Target, tubulin-specific chaperone A from Pristionchus: MPETPEEKKFRIQQGVVKRLAKEHKSYIDETNKGVAEIAAMRATEGHDEYVLKKMVERNEESRAMIGDACRRLSVACADLATAMEALGKGEDDEGVKAAKELLESSRIQVECGAM

Starting minibinder: SIEELLAEVKELMERFDEEVPPPKKPRYERRIMKYYNQFKEALKEDEDNGESALKELIEFLKEILEKVQ

The site is helical. One stretch of the target presents Lys8, Arg11 and Arg19 around hydrophobic Ile12 and Val16, followed by Glu23, Tyr27 and Glu30. Another runs from Arg58 to Arg72 and includes Glu61, Ala64, Met65 and Asp68. The starting binder, the first incumbent, meets the site with its second and third helices and the loop between them. All structures and binding effects here are computed, not measured.

Trial 1 swaps binder Tyr35 to Ile, Gln38 to Leu and Ala42 to Ile, and underperforms in silico. Leu38 and Ile42 both rest against target Arg19, but Gln38's hydrogen bond to that residue's backbone is gone. Extra hydrophobic contact may be poor compensation on so charged a surface.

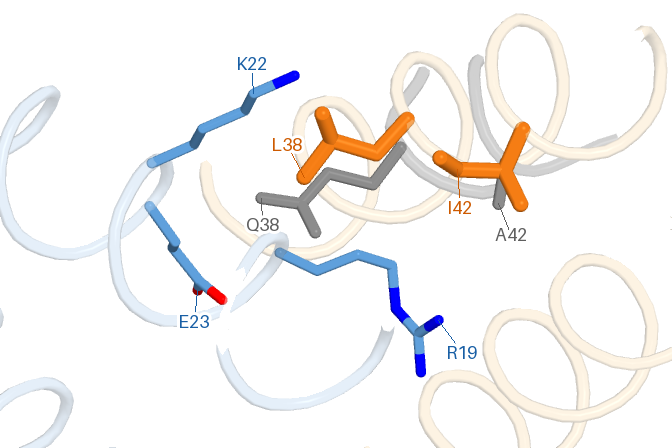
Binder Gln38 to Leu and Ala42 to Ile near target Arg19, Lys22 and Glu23, with old side chains gray, new ones orange and target residues blue. Dashes in these pictures mark polar contacts in a single prediction; a bond that most other predictions lack is treated as absent in the text.

Trial 2, binder Arg27 to Asn and Arg31 to Glu, scores far below the incumbent. Asn27 hydrogen-bonds to target Glu61. Position 31 gives up its salt bridge to target Asp68 and puts a negative charge near target Glu23 and Glu30, a likely source of repulsion.

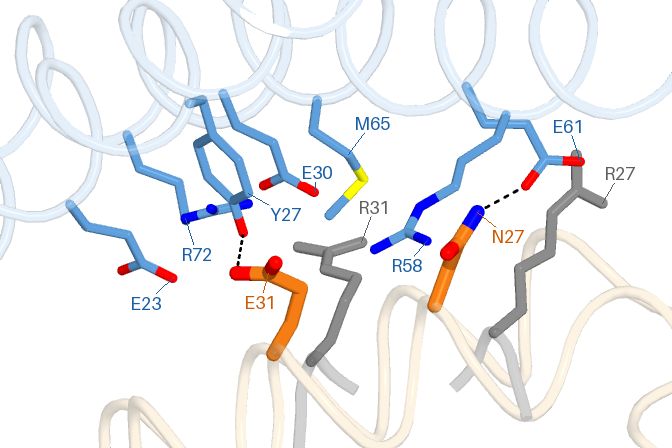
Binder Arg27 to Asn and Arg31 to Glu, with target Glu23, Tyr27, Glu30 and Glu61.

Trial 3 swaps binder Phe60 to Leu and Glu63 to Phe, and predicted binding is improved. Neither old residue had a steady contact. In a shifted pose, Phe63 lies on target Ala64, Met65 and Asp68, while Leu60 grazes target Tyr27 and Met65. The ring plausibly covers a nonpolar patch that glutamate could not use. Both swaps carry forward.

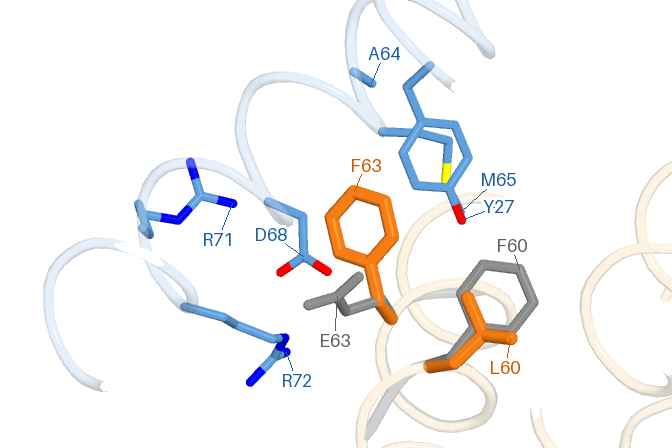
Binder Phe60 to Leu and Glu63 to Phe near target Tyr27, Ala64, Met65 and Asp68, with the old binder laid onto the new pose.

Trial 4 takes binder Arg27 to Phe, Ser52 to Leu and Glu59 to Ala, and ranks far worse. Phe27 and Leu52 find surfaces to pack against. However, Arg27's salt bridges to target Glu30 and Glu61 disappear, as does Glu59's to target Arg72, and the new packing apparently cannot make up for them.

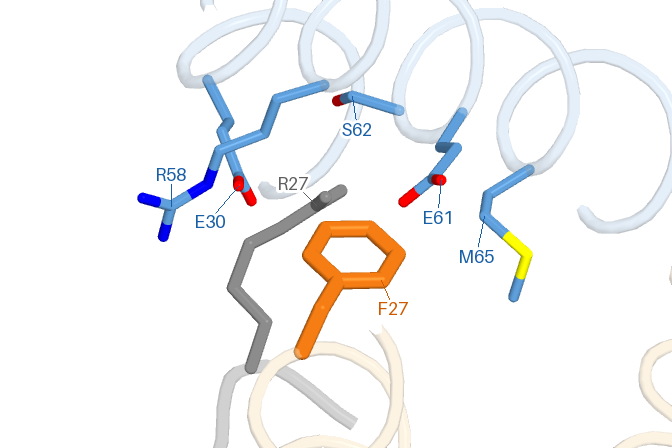
Binder Arg27 to Phe, with target Glu30, Arg58, Glu61, Ser62 and Met65.

In trial 5, binder Arg27 to Phe, Asp46 to Gln and Ser52 to Arg leave predicted binding sharply reduced. No reliable pose emerges, so new contacts cannot be read. The swaps remove the charges that paired with target Glu30, Glu61 and Arg11, and add a cation where Ser52 sat near target Arg19.

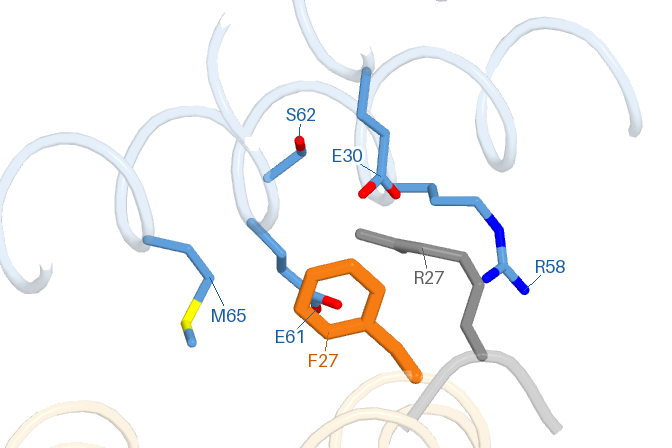
Binder Arg27 to Phe at the site formed by target Glu30, Arg58 and Glu61.

Trial 6, binder Ser52 to Lys and Glu56 to Asp, underperforms badly in silico. Lys52 reaches target Ile12 and Val16, but the shorter Asp56 loses the salt bridge to target Arg19. Trading an ion pair for an extra positive charge probably suits this basic stretch poorly.

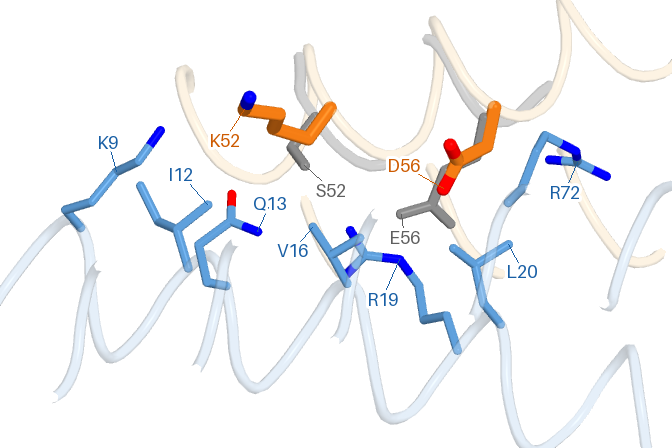
Binder Ser52 to Lys and Glu56 to Asp, with target Ile12, Val16 and Arg19.

Trial 7 swaps binder Tyr28 to Gln, Lys34 to Glu and Glu59 to Phe, and scores far below the incumbent. The complex cannot be placed with confidence. Lys34 had paired with target Glu23, which a glutamate might repel, and Phe59 cannot keep the salt bridge to target Arg72.

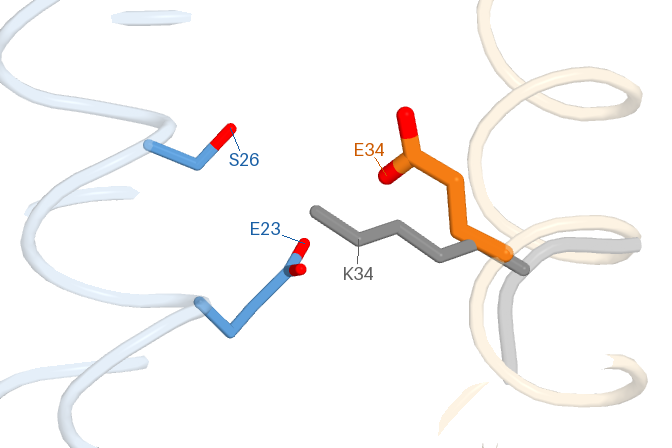
Binder Lys34 to Glu, with target Glu23 and Ser26.

With binder Ala42 to Gly and Phe63 to Ile, trial 8 is predicted to bind much worse. Ile63 touches target Met65, Asp68 and Arg72 but leaves Ala64, and Gly42 loses a light contact with target Arg19. A poorer fit at 63 or a helix loosened by glycine could be responsible.

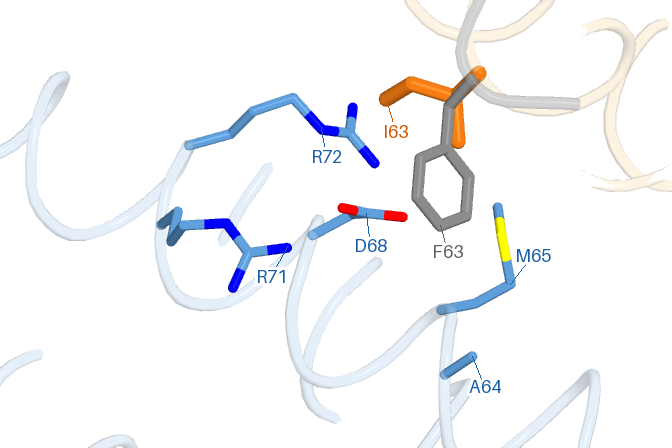
Binder Phe63 to Ile, with target Ala64, Met65, Asp68 and Arg72.

Trial 9 takes binder Arg31 to Leu and Glu56 to Asp, and ranks far worse. Leu31 still leans on target Tyr27 but forfeits salt bridges to target Glu23 and Glu30 and a hydrogen bond to target Ser26. Asp56 keeps its pairing with target Arg19 this time, so suspicion falls mainly on the lost arginine.

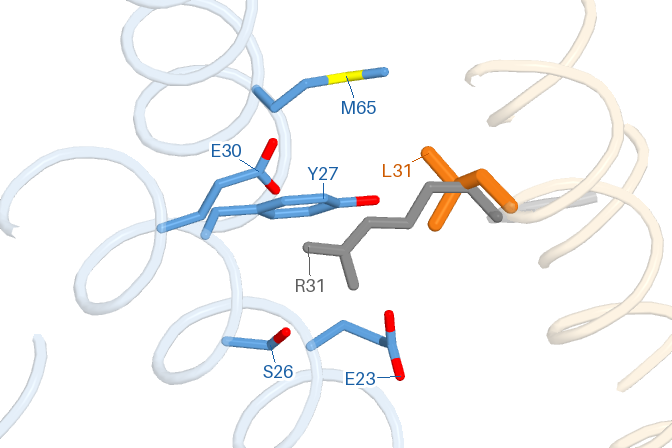
Binder Arg31 to Leu, with target Glu23, Ser26, Tyr27 and Glu30.

Trial 10, binder Lys34 to Asn and Ala53 to Asn, greatly reduces predicted binding. Lys34 both packed and paired with target Glu23, whereas Asn34 makes no lasting contact. Asn53 only brushes target Arg19, as alanine did. Asparagine's low helix propensity may add to the cost.

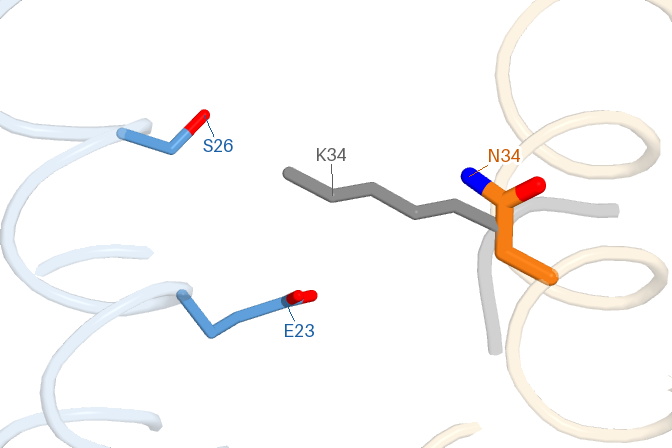
Binder Lys34 to Asn, with target Glu23 and Ser26.

Trial 11 swaps binder Ala53 to Ser and Phe63 to His, and scores far below the incumbent. Ser53 moves against target Arg19. His63 retains target Met65 and Asp68 but not Ala64, suggesting that a smaller, more polar ring covers the patch less well.

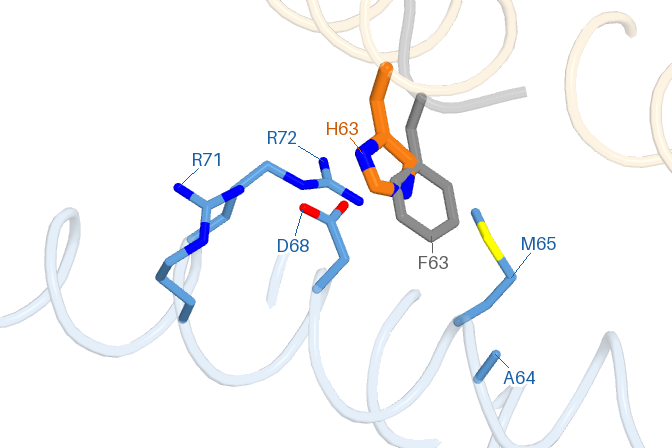
Binder Phe63 to His, with target Ala64, Met65 and Asp68.

In trial 12, binder Arg27 to Asp, Ala42 to Gly and Asp48 to Met rank far worse. Asp27 stays against target Arg58 but loses the bridges to target Glu30 and Glu61. Met48 adds contact with target Ile12 at the expense of the bridge to target Lys8, and Gly42 has no steady partner. Broken charge pairs at both ends of the site are a likely cause.

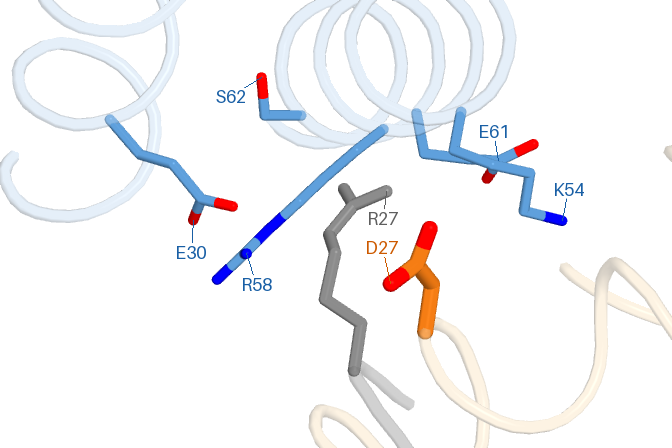
Binder Arg27 to Asp, with target Glu30, Arg58 and Glu61.

Trial 13 takes binder Tyr28 to Trp, Ala53 to Lys and Lys67 to Ala, and underperforms heavily in silico. Trp28 gains packing on target Glu61 and Met65, while Ala67 lets go of target Ala64. Lys53 pairs with target Glu23 but sits near the like charge of target Arg19, and binder Arg31 loses its own bridge to that glutamate. The losses seem to outweigh the gains.

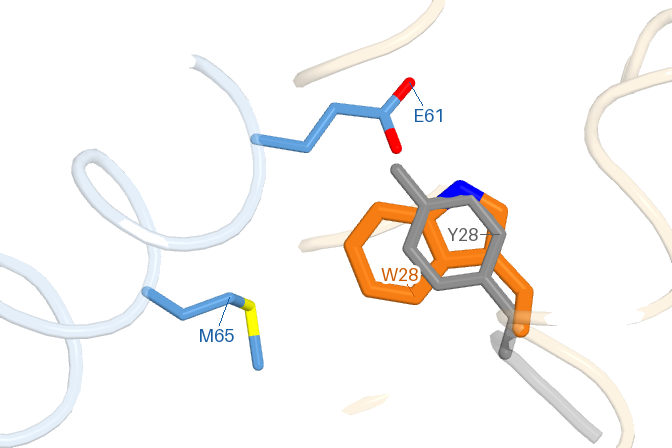
Binder Tyr28 to Trp, with target Glu61 and Met65.

Trial 14, binder Lys34 to Arg and Phe63 to Ser, scores below the incumbent. The pose shifts, Arg34 leaves target Glu23, and Ser63 merely grazes target Arg72 in place of the ring's broad contact. The contacts do not explain why this costs less than the trials with Ile63 or His63.

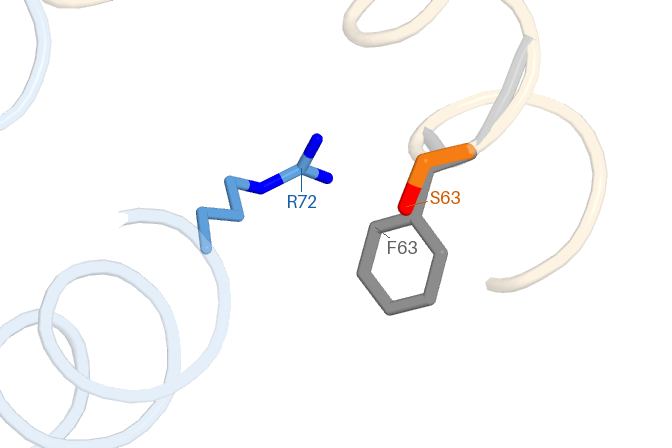
Binder Phe63 to Ser near target Arg72, with the old binder laid onto the new pose.

Trial 15 swaps binder Gln38 to Asn and Lys67 to Tyr, and outperforms the incumbent in silico. Asn38 stays on target Arg19 but drops the hydrogen bond to target Glu23. Tyr67 spans target Glu61 and Ala64, where lysine packed only against Ala64. Binder Tyr28 and Arg31 also engage target Glu61 as binder Lys24 releases it. This cluster may explain the gain, and both swaps are kept.

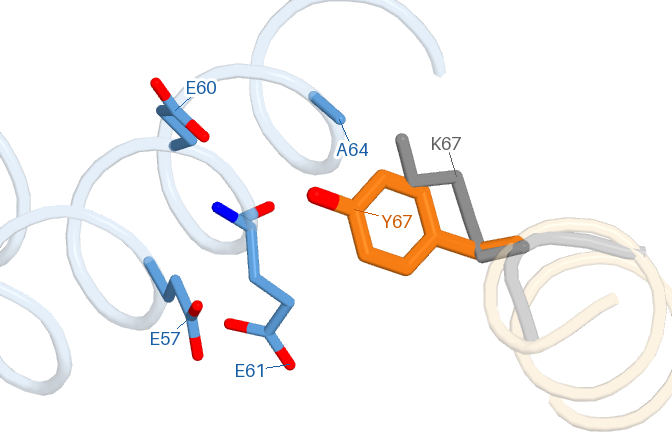
Binder Lys67 to Tyr, with target Glu57, Glu60, Glu61 and Ala64.

With binder Asp46 to Tyr, Glu59 to Asn and Phe63 to His, trial 16 is predicted to bind far worse. Tyr46 and Asn59 still touch target Arg11 and Arg72 respectively, but without salt bridges, and His63 again misses target Ala64. Any of these losses could contribute.

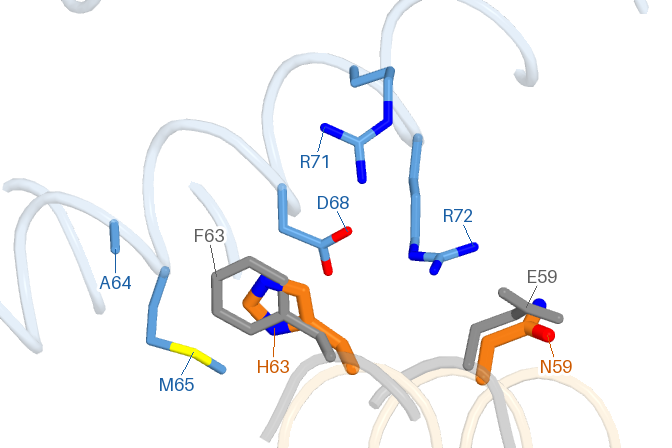
Binder Glu59 to Asn and Phe63 to His, with target Ala64, Met65, Asp68 and Arg72.

Trial 17, binder Arg27 to Tyr, Asp46 to Ser and Glu56 to Asn, ranks far worse. Its pose is too uncertain to interpret. All the swaps neutralize salt-bridging residues, whose target partners were Glu30 and Glu61, Arg11, and Arg19 respectively, so the binder may lack the anchors to orient itself.

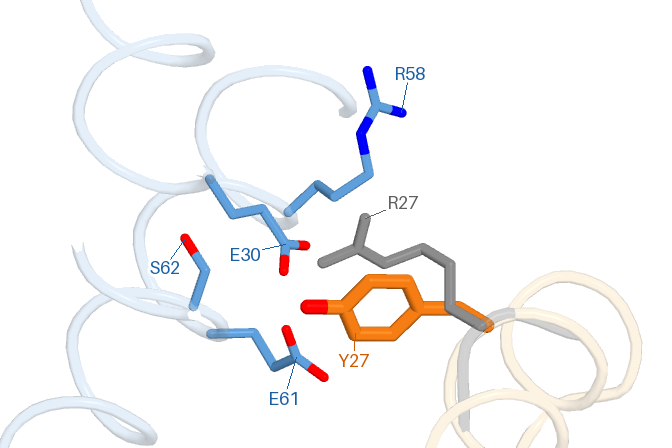
Binder Arg27 to Tyr near target Glu30, Arg58 and Glu61, with the variant laid onto the earlier design's pose.

Trial 18 takes binder Lys34 to Val, Tyr35 to Pro and Ser52 to Ala, and scores above the incumbent. Val34 keeps the packing on target Glu23 without the salt bridge, and Pro35 only skims that residue. Ala52 gives up a hydrogen bond to target Arg19, while binder Glu56 settles onto target Val16. Small side chains may allow a closer fit, but the contacts do not really explain the gain, especially as proline usually strains a helix and binder Arg27 and Glu59 also lose bridges. All three swaps carry forward.

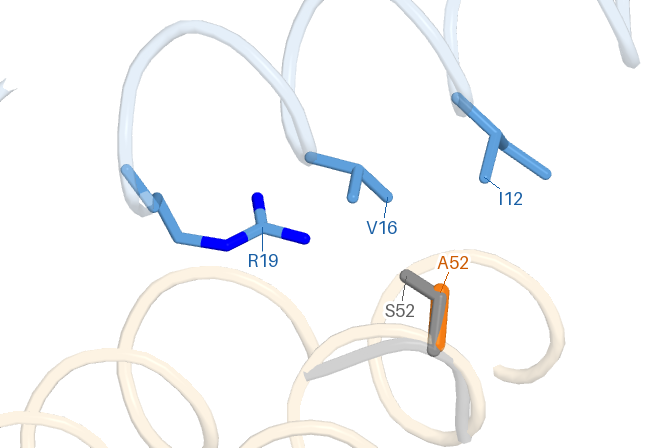
Binder Ser52 to Ala, with target Ile12, Val16 and Arg19.

Trial 19 swaps binder Asp48 to Trp, Asn49 to Met and Ala52 to Trp, and predicted binding is much reduced. Trp48 and Met49 lie on target Ile12, and Trp52 on target Val16, Arg19 and Leu20. Yet Asp48's bridge to target Lys8 is gone, and binder Arg31 and Val34 lose contacts farther along, as though the added bulk pries the helices apart.

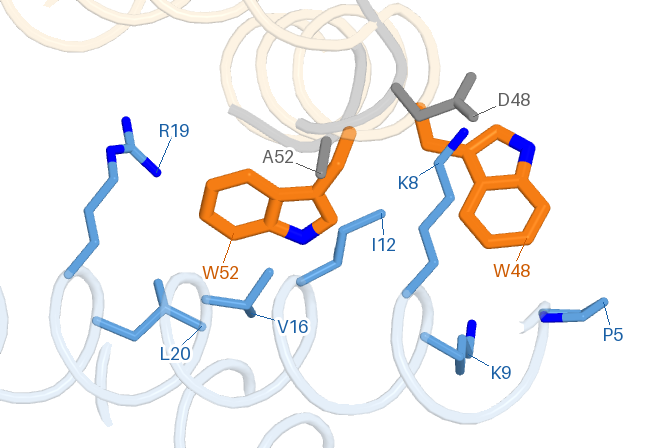
Binder Asp48 to Trp and Ala52 to Trp, with target Lys8, Ile12, Val16, Arg19 and Leu20.

The best design is the incumbent from trial 18, which ranks far better than the start and has a confidently predicted interface: SIEELLAEVKELMERFDEEVPPPKKPRYERRIMVPYNNFKEALKEDEDNGEAALKELIELLKFILEYVQ

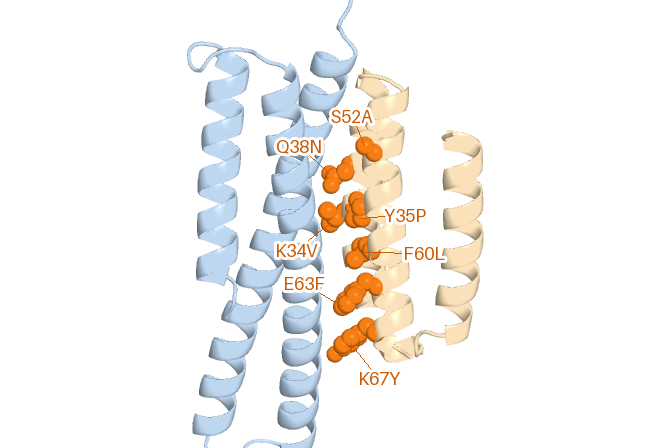
The whole final complex, with the target pale blue, the binder pale orange and side chains that differ from the start as orange spheres.

Every trial combines swaps, so individual preferences are inferences. The predictions favor aromatic side chains at binder positions 63 and 67: Phe over target Ala64, Met65 and Asp68, and Tyr over target Glu61 and Ala64. They favor binder Arg27, Tyr28 and Arg31 around target Glu61, with Arg31 also reaching target Tyr27, Glu30 and Met65. The target's basic residues are best met by acids, with binder Glu45 and Asp46 at target Arg11, Asp48 at target Lys8, Glu56 at target Arg19 and Glu59 against target Arg72.

In between, the predictions favor compact binder residues: Val34 on target Glu23, Asn38 on target Arg19, Asn49 on target Ile12, and Ala52 nearby. They disfavor large side chains at binder position 52, glycine at 42, smaller substitutes for Phe63, and giving up the arginines at 27 and 31 or the acids at 46, 48 and 56.